Designing a minibinder against a Methanospirillum cupin

The target is a cupin domain-containing protein from Methanospirillum, possibly just one domain of it, and the starting design is a helical minibinder of 88 residues.

Target sequence: MSSTLEKTTIFFPEQVVHADDMPWYSPPGWKGVFLKDLIGENQTYGKFSYHLVRVQENCEVPLHSHDTQWEWNAILGGNGTFTLDKKEISVSKGQTLVTPPGVSHIIRAGNRDIVLLAMFVPPLG

Starting design: DENDEFLKALKAMFNGLMGALAEEVKTEKAKERYEEMYSEFKQLMEDIEKLEGEEKEEAMLEFLIKFNTVLAEMLKFIDEEEEEAEEQ

The binder rests its first and third helices against the target. The first helix runs from the target's Tyr45, Lys47 and Phe48 toward its N-terminal helix, while the third crosses strands carrying Tyr50, Trp72 and Ala74. All structures and binding effects here are computed, and however plausible, none has been measured. Each round is compared with the parent sequence, the best design up to that point.

What happens with Glu24Ile? The binder's Glu24, in the first helix, lies against the target's Met1 and hydrogen bonds to its Thr4. The predicted effect is negative. No reliable bound arrangement emerges, perhaps because isoleucine cannot supply that hydrogen bond.

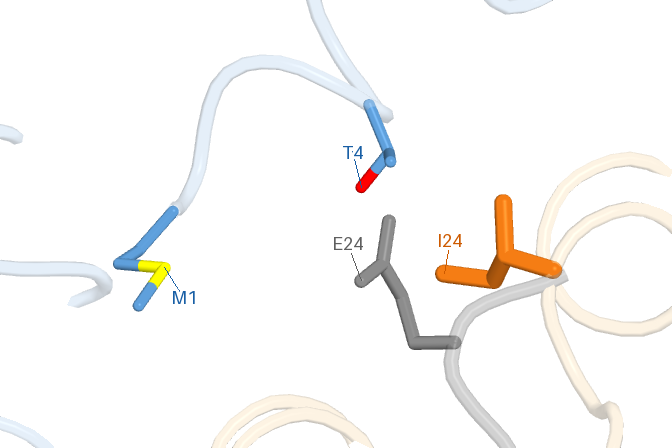
Glu24Ile beside the target's Met1 and Thr4, with the old side chain in gray, the new one in orange and target residues in blue. Throughout, dashed lines are the polar contacts of just the one model drawn; some don't hold up in repeat predictions, and the text doesn't count them.

How does Phe6Glu fare? Near the start of the same helix, Phe6 packs against the target's Lys47 and Phe48. Here the predicted effect is negative, and the binder's placement becomes uncertain. Glutamate might pair with the lysine, but it is probably a poor substitute for a ring against Phe48.

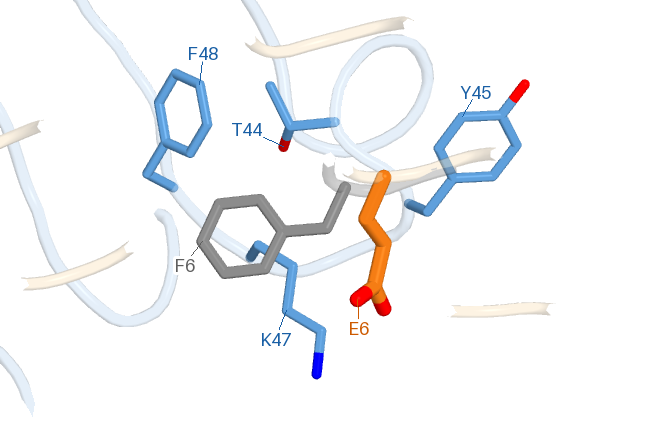
Phe6Glu with the target's Thr44, Tyr45, Lys47 and Phe48.

What about Ala9Tyr, one turn along, where the alanine meets the target's Thr44 and Phe48? The mutation has a negative predicted effect. The complex cannot be modelled with confidence, and a likely reason is that tyrosine needs more room than this spot offers.

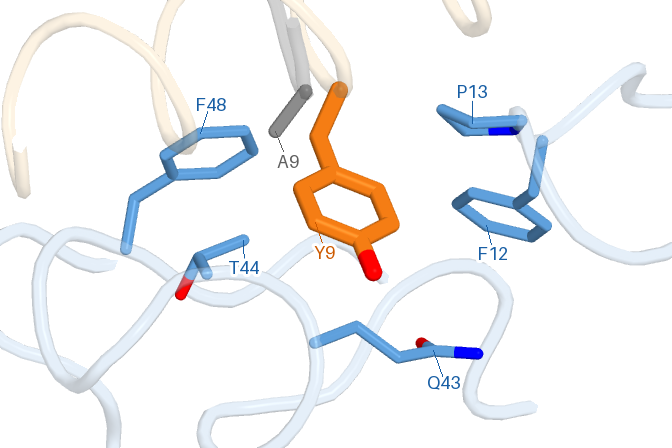
Ala9Tyr among the target's Phe12, Pro13, Gln43, Thr44 and Phe48.

Suppose Glu24Trp replaces the glutamate that touches the target's Met1 and Thr4. What follows? The predicted effect is negative, with no dependable pose. Like isoleucine, tryptophan lacks a carboxylate to accept a hydrogen bond from Thr4, and extra surface apparently does not compensate.

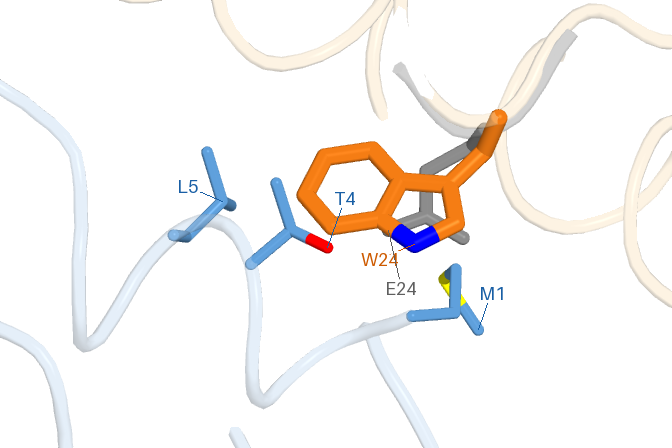
Glu24Trp, laid onto the parent's pose, near the target's Met1, Thr4 and Leu5.

What does Phe6Arg do at the ring's contact with the target's Lys47 and Phe48? Its predicted effect is negative, and the docking is again unresolved. Since both charges fare poorly here, losing the aromatic packing seems the common cause, though arginine may also repel Lys47.

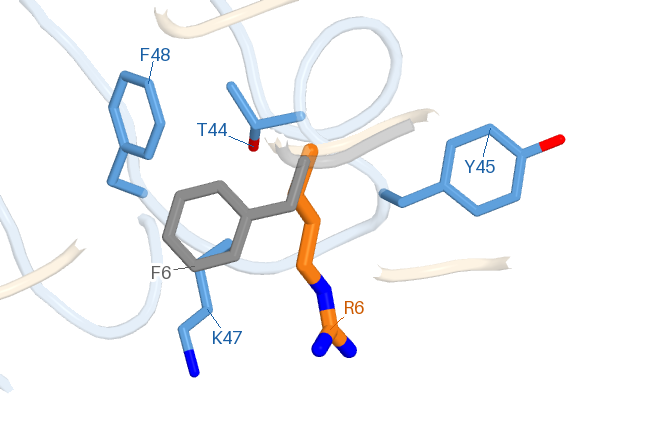
Phe6Arg with the target's Thr44, Tyr45, Lys47 and Phe48.

How about Leu71Val in the third helix, where the leucine only grazes the target's Leu117? The predicted effect is neutral, so the parent sequence stays. Valine brushes the target's Leu76 and Leu117, while the binder's Ala20 and Glu23 lose touch with Thr4. Position 71 seems to contribute little with either side chain.

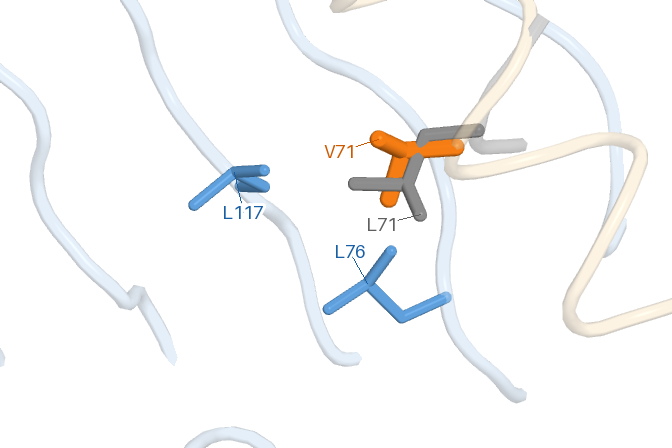
Leu71Val near the target's Leu76 and Leu117.

What comes of Ala9Gly, which removes the methyl group resting on the target's Thr44 and Phe48? The predicted effect is strongly negative, and no trustworthy complex results. Glycine gives up packing and tends to destabilize helices. Taken with the tyrosine result, this suggests a snug site that suits alanine.

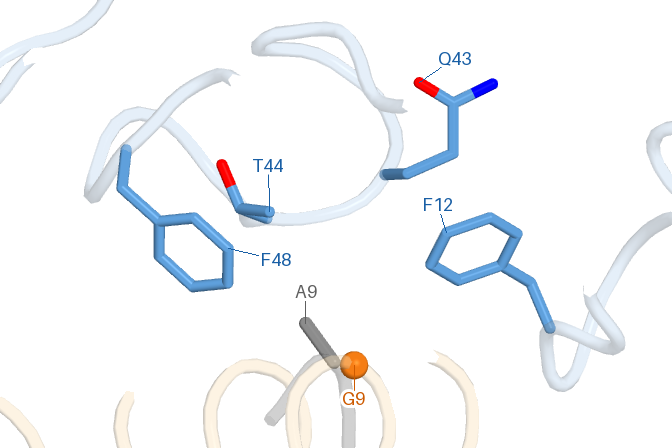
Ala9Gly among the target's Phe12, Gln43, Thr44 and Phe48.

What if Leu17Ala and Glu24Thr come together? Leu17, midway along the first helix, packs on the target's Leu5 and Tyr50, and Glu24 meets Met1 and Thr4. The pair has a large negative predicted effect and leaves the pose in doubt. Alanine may open a cavity and threonine removes the carboxylate, but their shares cannot be separated.

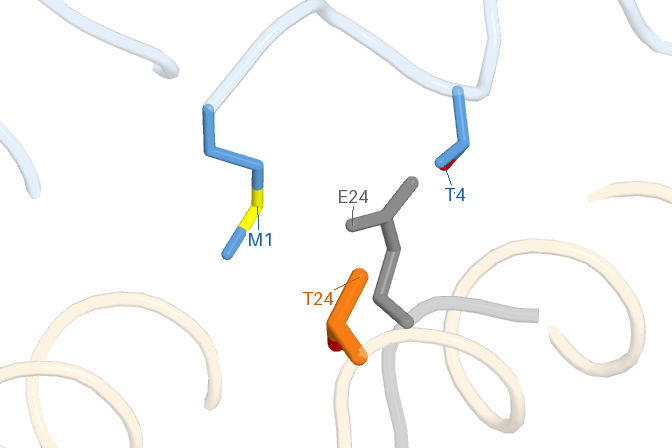
Glu24Thr beside the target's Met1 and Thr4.

Where does Met13Thr lead? This first-helix methionine sits against the target's Ile39, Phe48 and Tyr50. The predicted effect is strongly positive, and the variant becomes the parent sequence. Threonine touches the same residues, so the contacts do not explain the gain. Possibly a compact side chain lets the helix seat more comfortably.

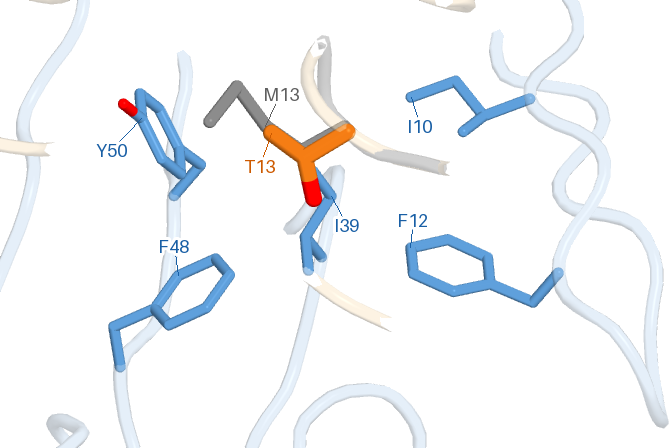
Met13Thr among the target's Ile10, Phe12, Ile39, Phe48 and Tyr50.

And Glu24Asp, at the glutamate that packs on the target's Met1 and Thr4 and hydrogen bonds to the latter? The predicted effect is positive, and Asp24 is carried forward with Thr13. Aspartate lets go of Met1 but keeps both packing and bond with Thr4, and the binder's Ala20 gains contact with Leu5. A shorter carboxylate may hold this end of the helix closer.

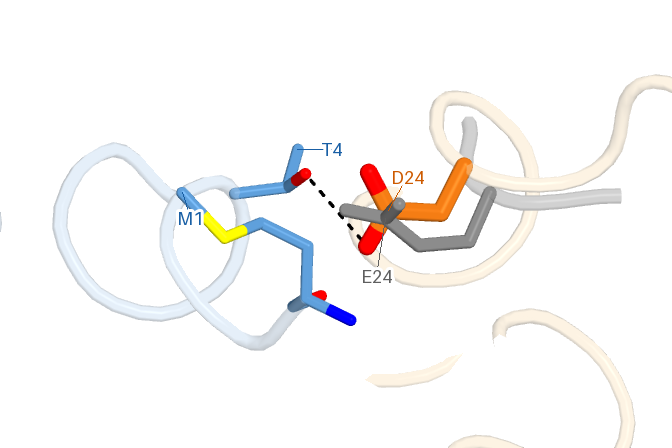
Glu24Asp beside the target's Met1 and Thr4.

What is the result of Ala72Ile? In the third helix, Ala72 faces the target's Ala74 and Gly94. A strongly negative effect is predicted, without a credible bound structure. Such small residues allow backbones to approach closely, and a branched side chain probably pushes them apart.

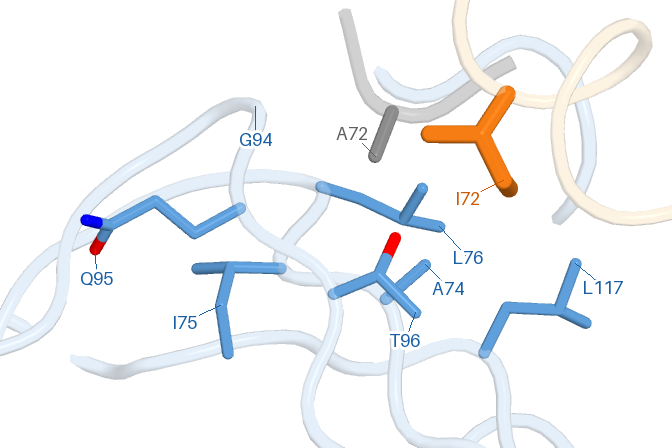
Ala72Ile facing the target's Ala74, Ile75, Leu76, Gly94, Gln95, Thr96 and Leu117.

How do Asn68Ala and Ala72Glu behave together? In the current parent, Asn68 only skims the target's Tyr50, Trp72, Ala74, Thr96, Leu117 and Met119, while Ala72, a turn away, rests on Ala74 and Gly94. Their predicted effect is strongly negative, and the binder finds no convincing position. Crowding a charge into position 72 could explain it, though losing Asn68 may also matter.

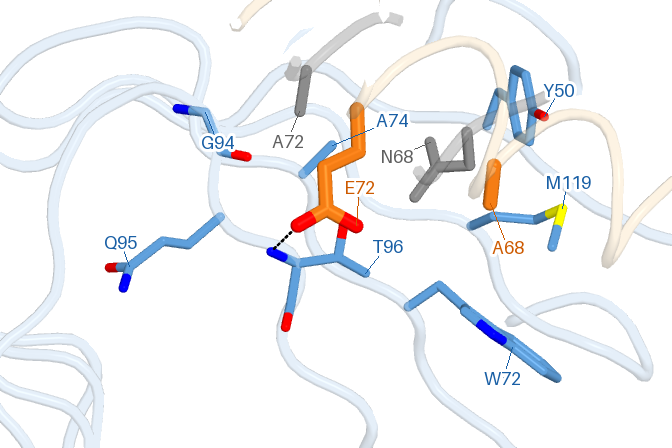
Asn68Ala and Ala72Glu with the target's Tyr50, Trp72, Ala74, Gly94, Thr96 and Met119.

What does the charge reversal Glu5Lys bring, early in the first helix, where the glutamate lies on the target's Tyr45? The predicted effect is positive, so Lys5 joins the parent sequence. Lysine still packs on Tyr45, and the binder's Leu17 regains contact with the target's Leu5. A cation may suit the aromatic ring, or ease repulsion within this acidic binder.

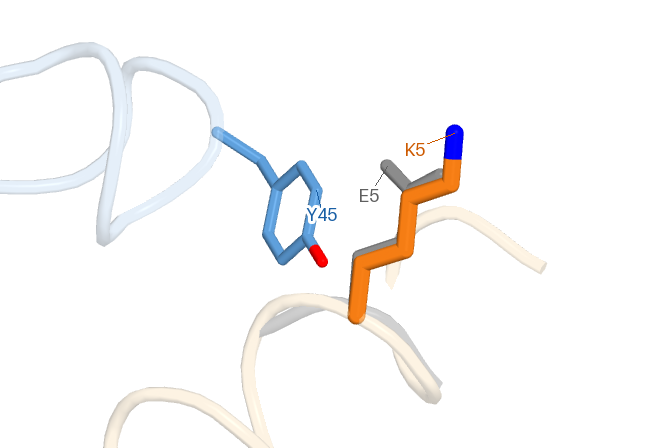
Glu5Lys beside the target's Tyr45.

How does Ala72Asn fare in the alanine's place against the target's Ala74 and Gly94? The effect is predicted to be negative. Asparagine keeps those contacts and hydrogen bonds to the backbone of the target's Ile75, Gly94 and Gln95. However, the binder's Leu17 and Ala20 both lose Leu5, and Ala20 also loses Thr4. Extra bulk here seems to shift the binder, costing more than the new bonds return.

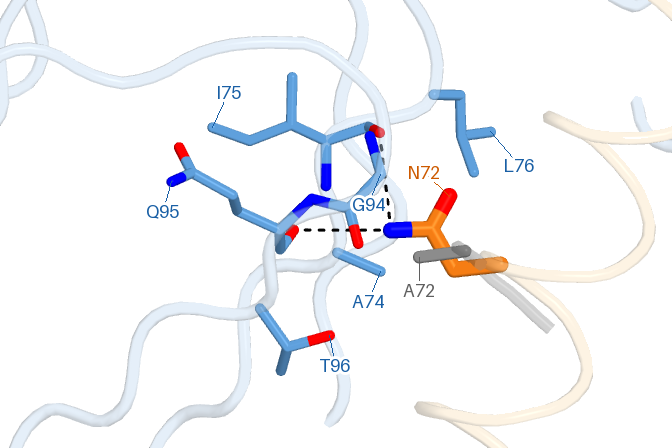
Ala72Asn facing the target's Ala74, Ile75, Gly94 and Gln95.

What about Asn68His, replacing the asparagine that lightly touches the target's Tyr50, Trp72 and neighboring strand residues? The predicted effect is about neutral, and the parent stands. Histidine packs on Tyr50, Trp72, Ala74, Leu117 and Met119, and hydrogen bonds to Tyr50 and the strand backbone. Meanwhile, the binder's Ala9 loses Phe48, Thr13 loses Tyr50 and Leu17 loses Leu5. Gains on one helix appear to be offset on the other.

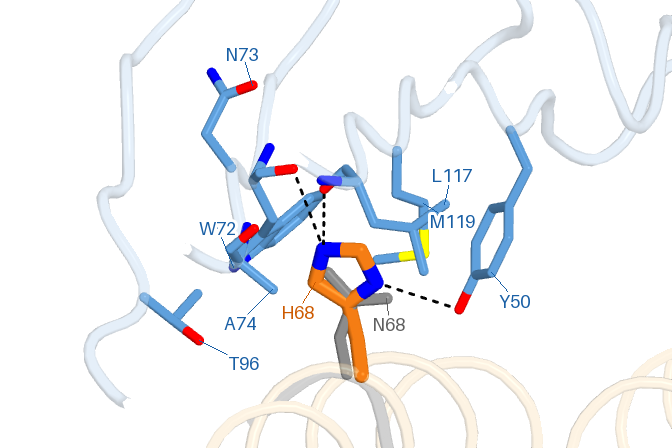
Asn68His among the target's Tyr50, Trp72, Ala74, Leu117 and Met119.

What follows from Lys5Arg, where the lysine rests on the target's Tyr45? Essentially no change is predicted, and lysine is retained. Arginine keeps the contact, while the binder's Glu23 picks up Thr4 and Asn68 picks up Met119. Either long cation seems to serve.

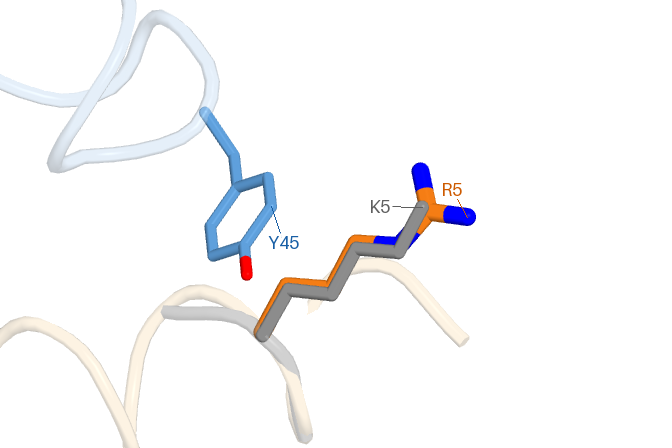
Lys5Arg beside the target's Tyr45.

How does Leu17Gln turn out, given that the leucine packs on the target's Leu5 and Tyr50? Its predicted effect is large and negative. Glutamine keeps Leu5 and hydrogen bonds to Thr8, but loses Tyr50, as does the binder's Leu64. The binder's Lys8 also leaves Pro13, although Ala20 gains Thr8 and Leu71 gains Leu5. Burying an amide in this greasy pocket probably costs more than the bond repays.

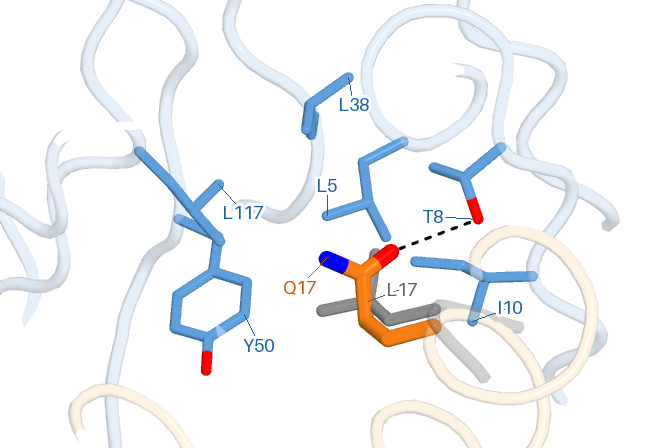
Leu17Gln among the target's Leu5, Thr8, Ile10, Leu38, Tyr50 and Leu117.

What do Leu17Phe and Leu21Met do together? Leu17 lies on the target's Leu5 and Tyr50, and Leu21, a turn further on, scarcely reaches Thr4. The predicted effect is positive, and both enter the parent sequence. Phenylalanine contacts Leu5, Thr8, Ile10, Leu38, Tyr50 and Leu117, while methionine remains marginal. The binder's Asp24 gains a salt bridge to Lys7, Asn68 packs on Met119, and Ala20 trades its contacts with Thr4 and Leu5 for Thr8. Better filling of the pocket is a plausible reason, but neither mutation is tested alone.

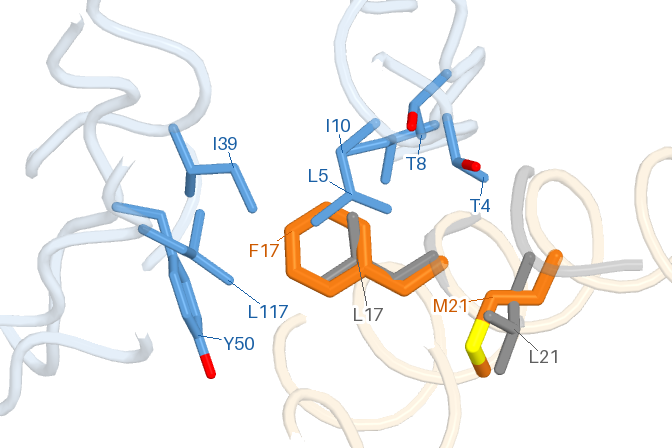
Leu17Phe and Leu21Met with the target's Thr4, Leu5, Thr8, Ile10, Tyr50 and Leu117.

And Lys5Tyr with Phe17Met, changing the lysine on the target's Tyr45 and the ring in the pocket around Leu5 and Tyr50? Together they have a negative predicted effect. Tyrosine still meets Tyr45, but methionine reaches only Leu5 and Tyr50. The binder's Thr13 loses Phe48, and Asp24 loses its bonds to Thr4 and Lys7. An emptier pocket, the lost positive charge or both could be responsible.

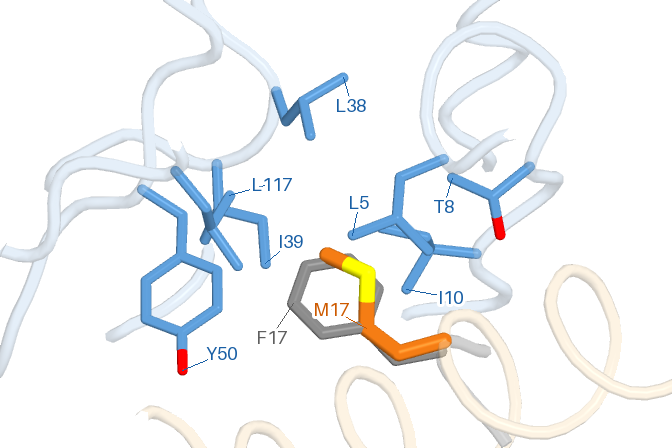
Phe17Met among the target's Leu5, Thr8, Ile10, Leu38, Tyr50 and Leu117.

The best design overall therefore carries Glu5Lys, Met13Thr, Leu17Phe, Leu21Met and Glu24Asp. Its interface is modelled with confidence, and it is predicted to be far better than the start.

Final design: DENDKFLKALKATFNGFMGAMAEDVKTEKAKERYEEMYSEFKQLMEDIEKLEGEEKEEAMLEFLIKFNTVLAEMLKFIDEEEEEAEEQ

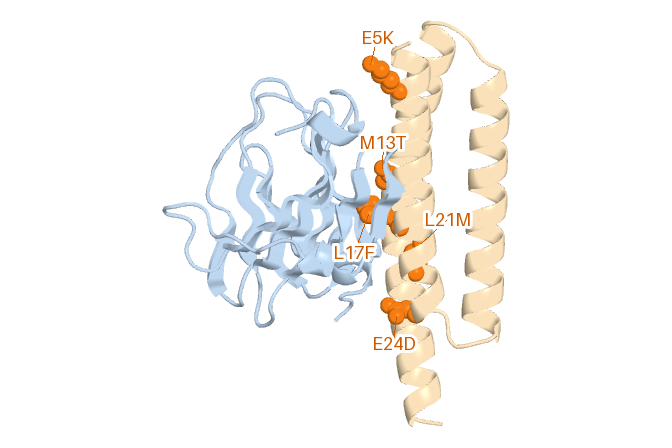
The final complex, with the target in pale blue, the binder in pale orange and side chains that differ from the start as orange spheres.

So what does this target want from a binder? Along the first helix, the predictions favor lysine or arginine at position 5 beside the target's Tyr45, phenylalanine at 6 and alanine at 9 against Phe48, and a compact threonine at 13. They favor a large hydrophobic residue at 17 over Leu5 and Tyr50, best seen as phenylalanine accompanied by Met21, and aspartate at 24 for Thr4 and Lys7.

On the third helix, they favor alanine at 72, while 68 accepts asparagine or histidine and 71 accepts leucine or valine. The binder's Leu61, Leu64 and Ile65 add hydrophobic packing, and its Glu2, Glu57 and Asp79 form salt bridges with the target's Lys47 and Lys93, though none of these is varied. The predictions argue against charge at 6, glycine or bulk at 9, a polar side chain at 17, losing the carboxylate at 24, and enlarging 72, even when doing so adds hydrogen bonds.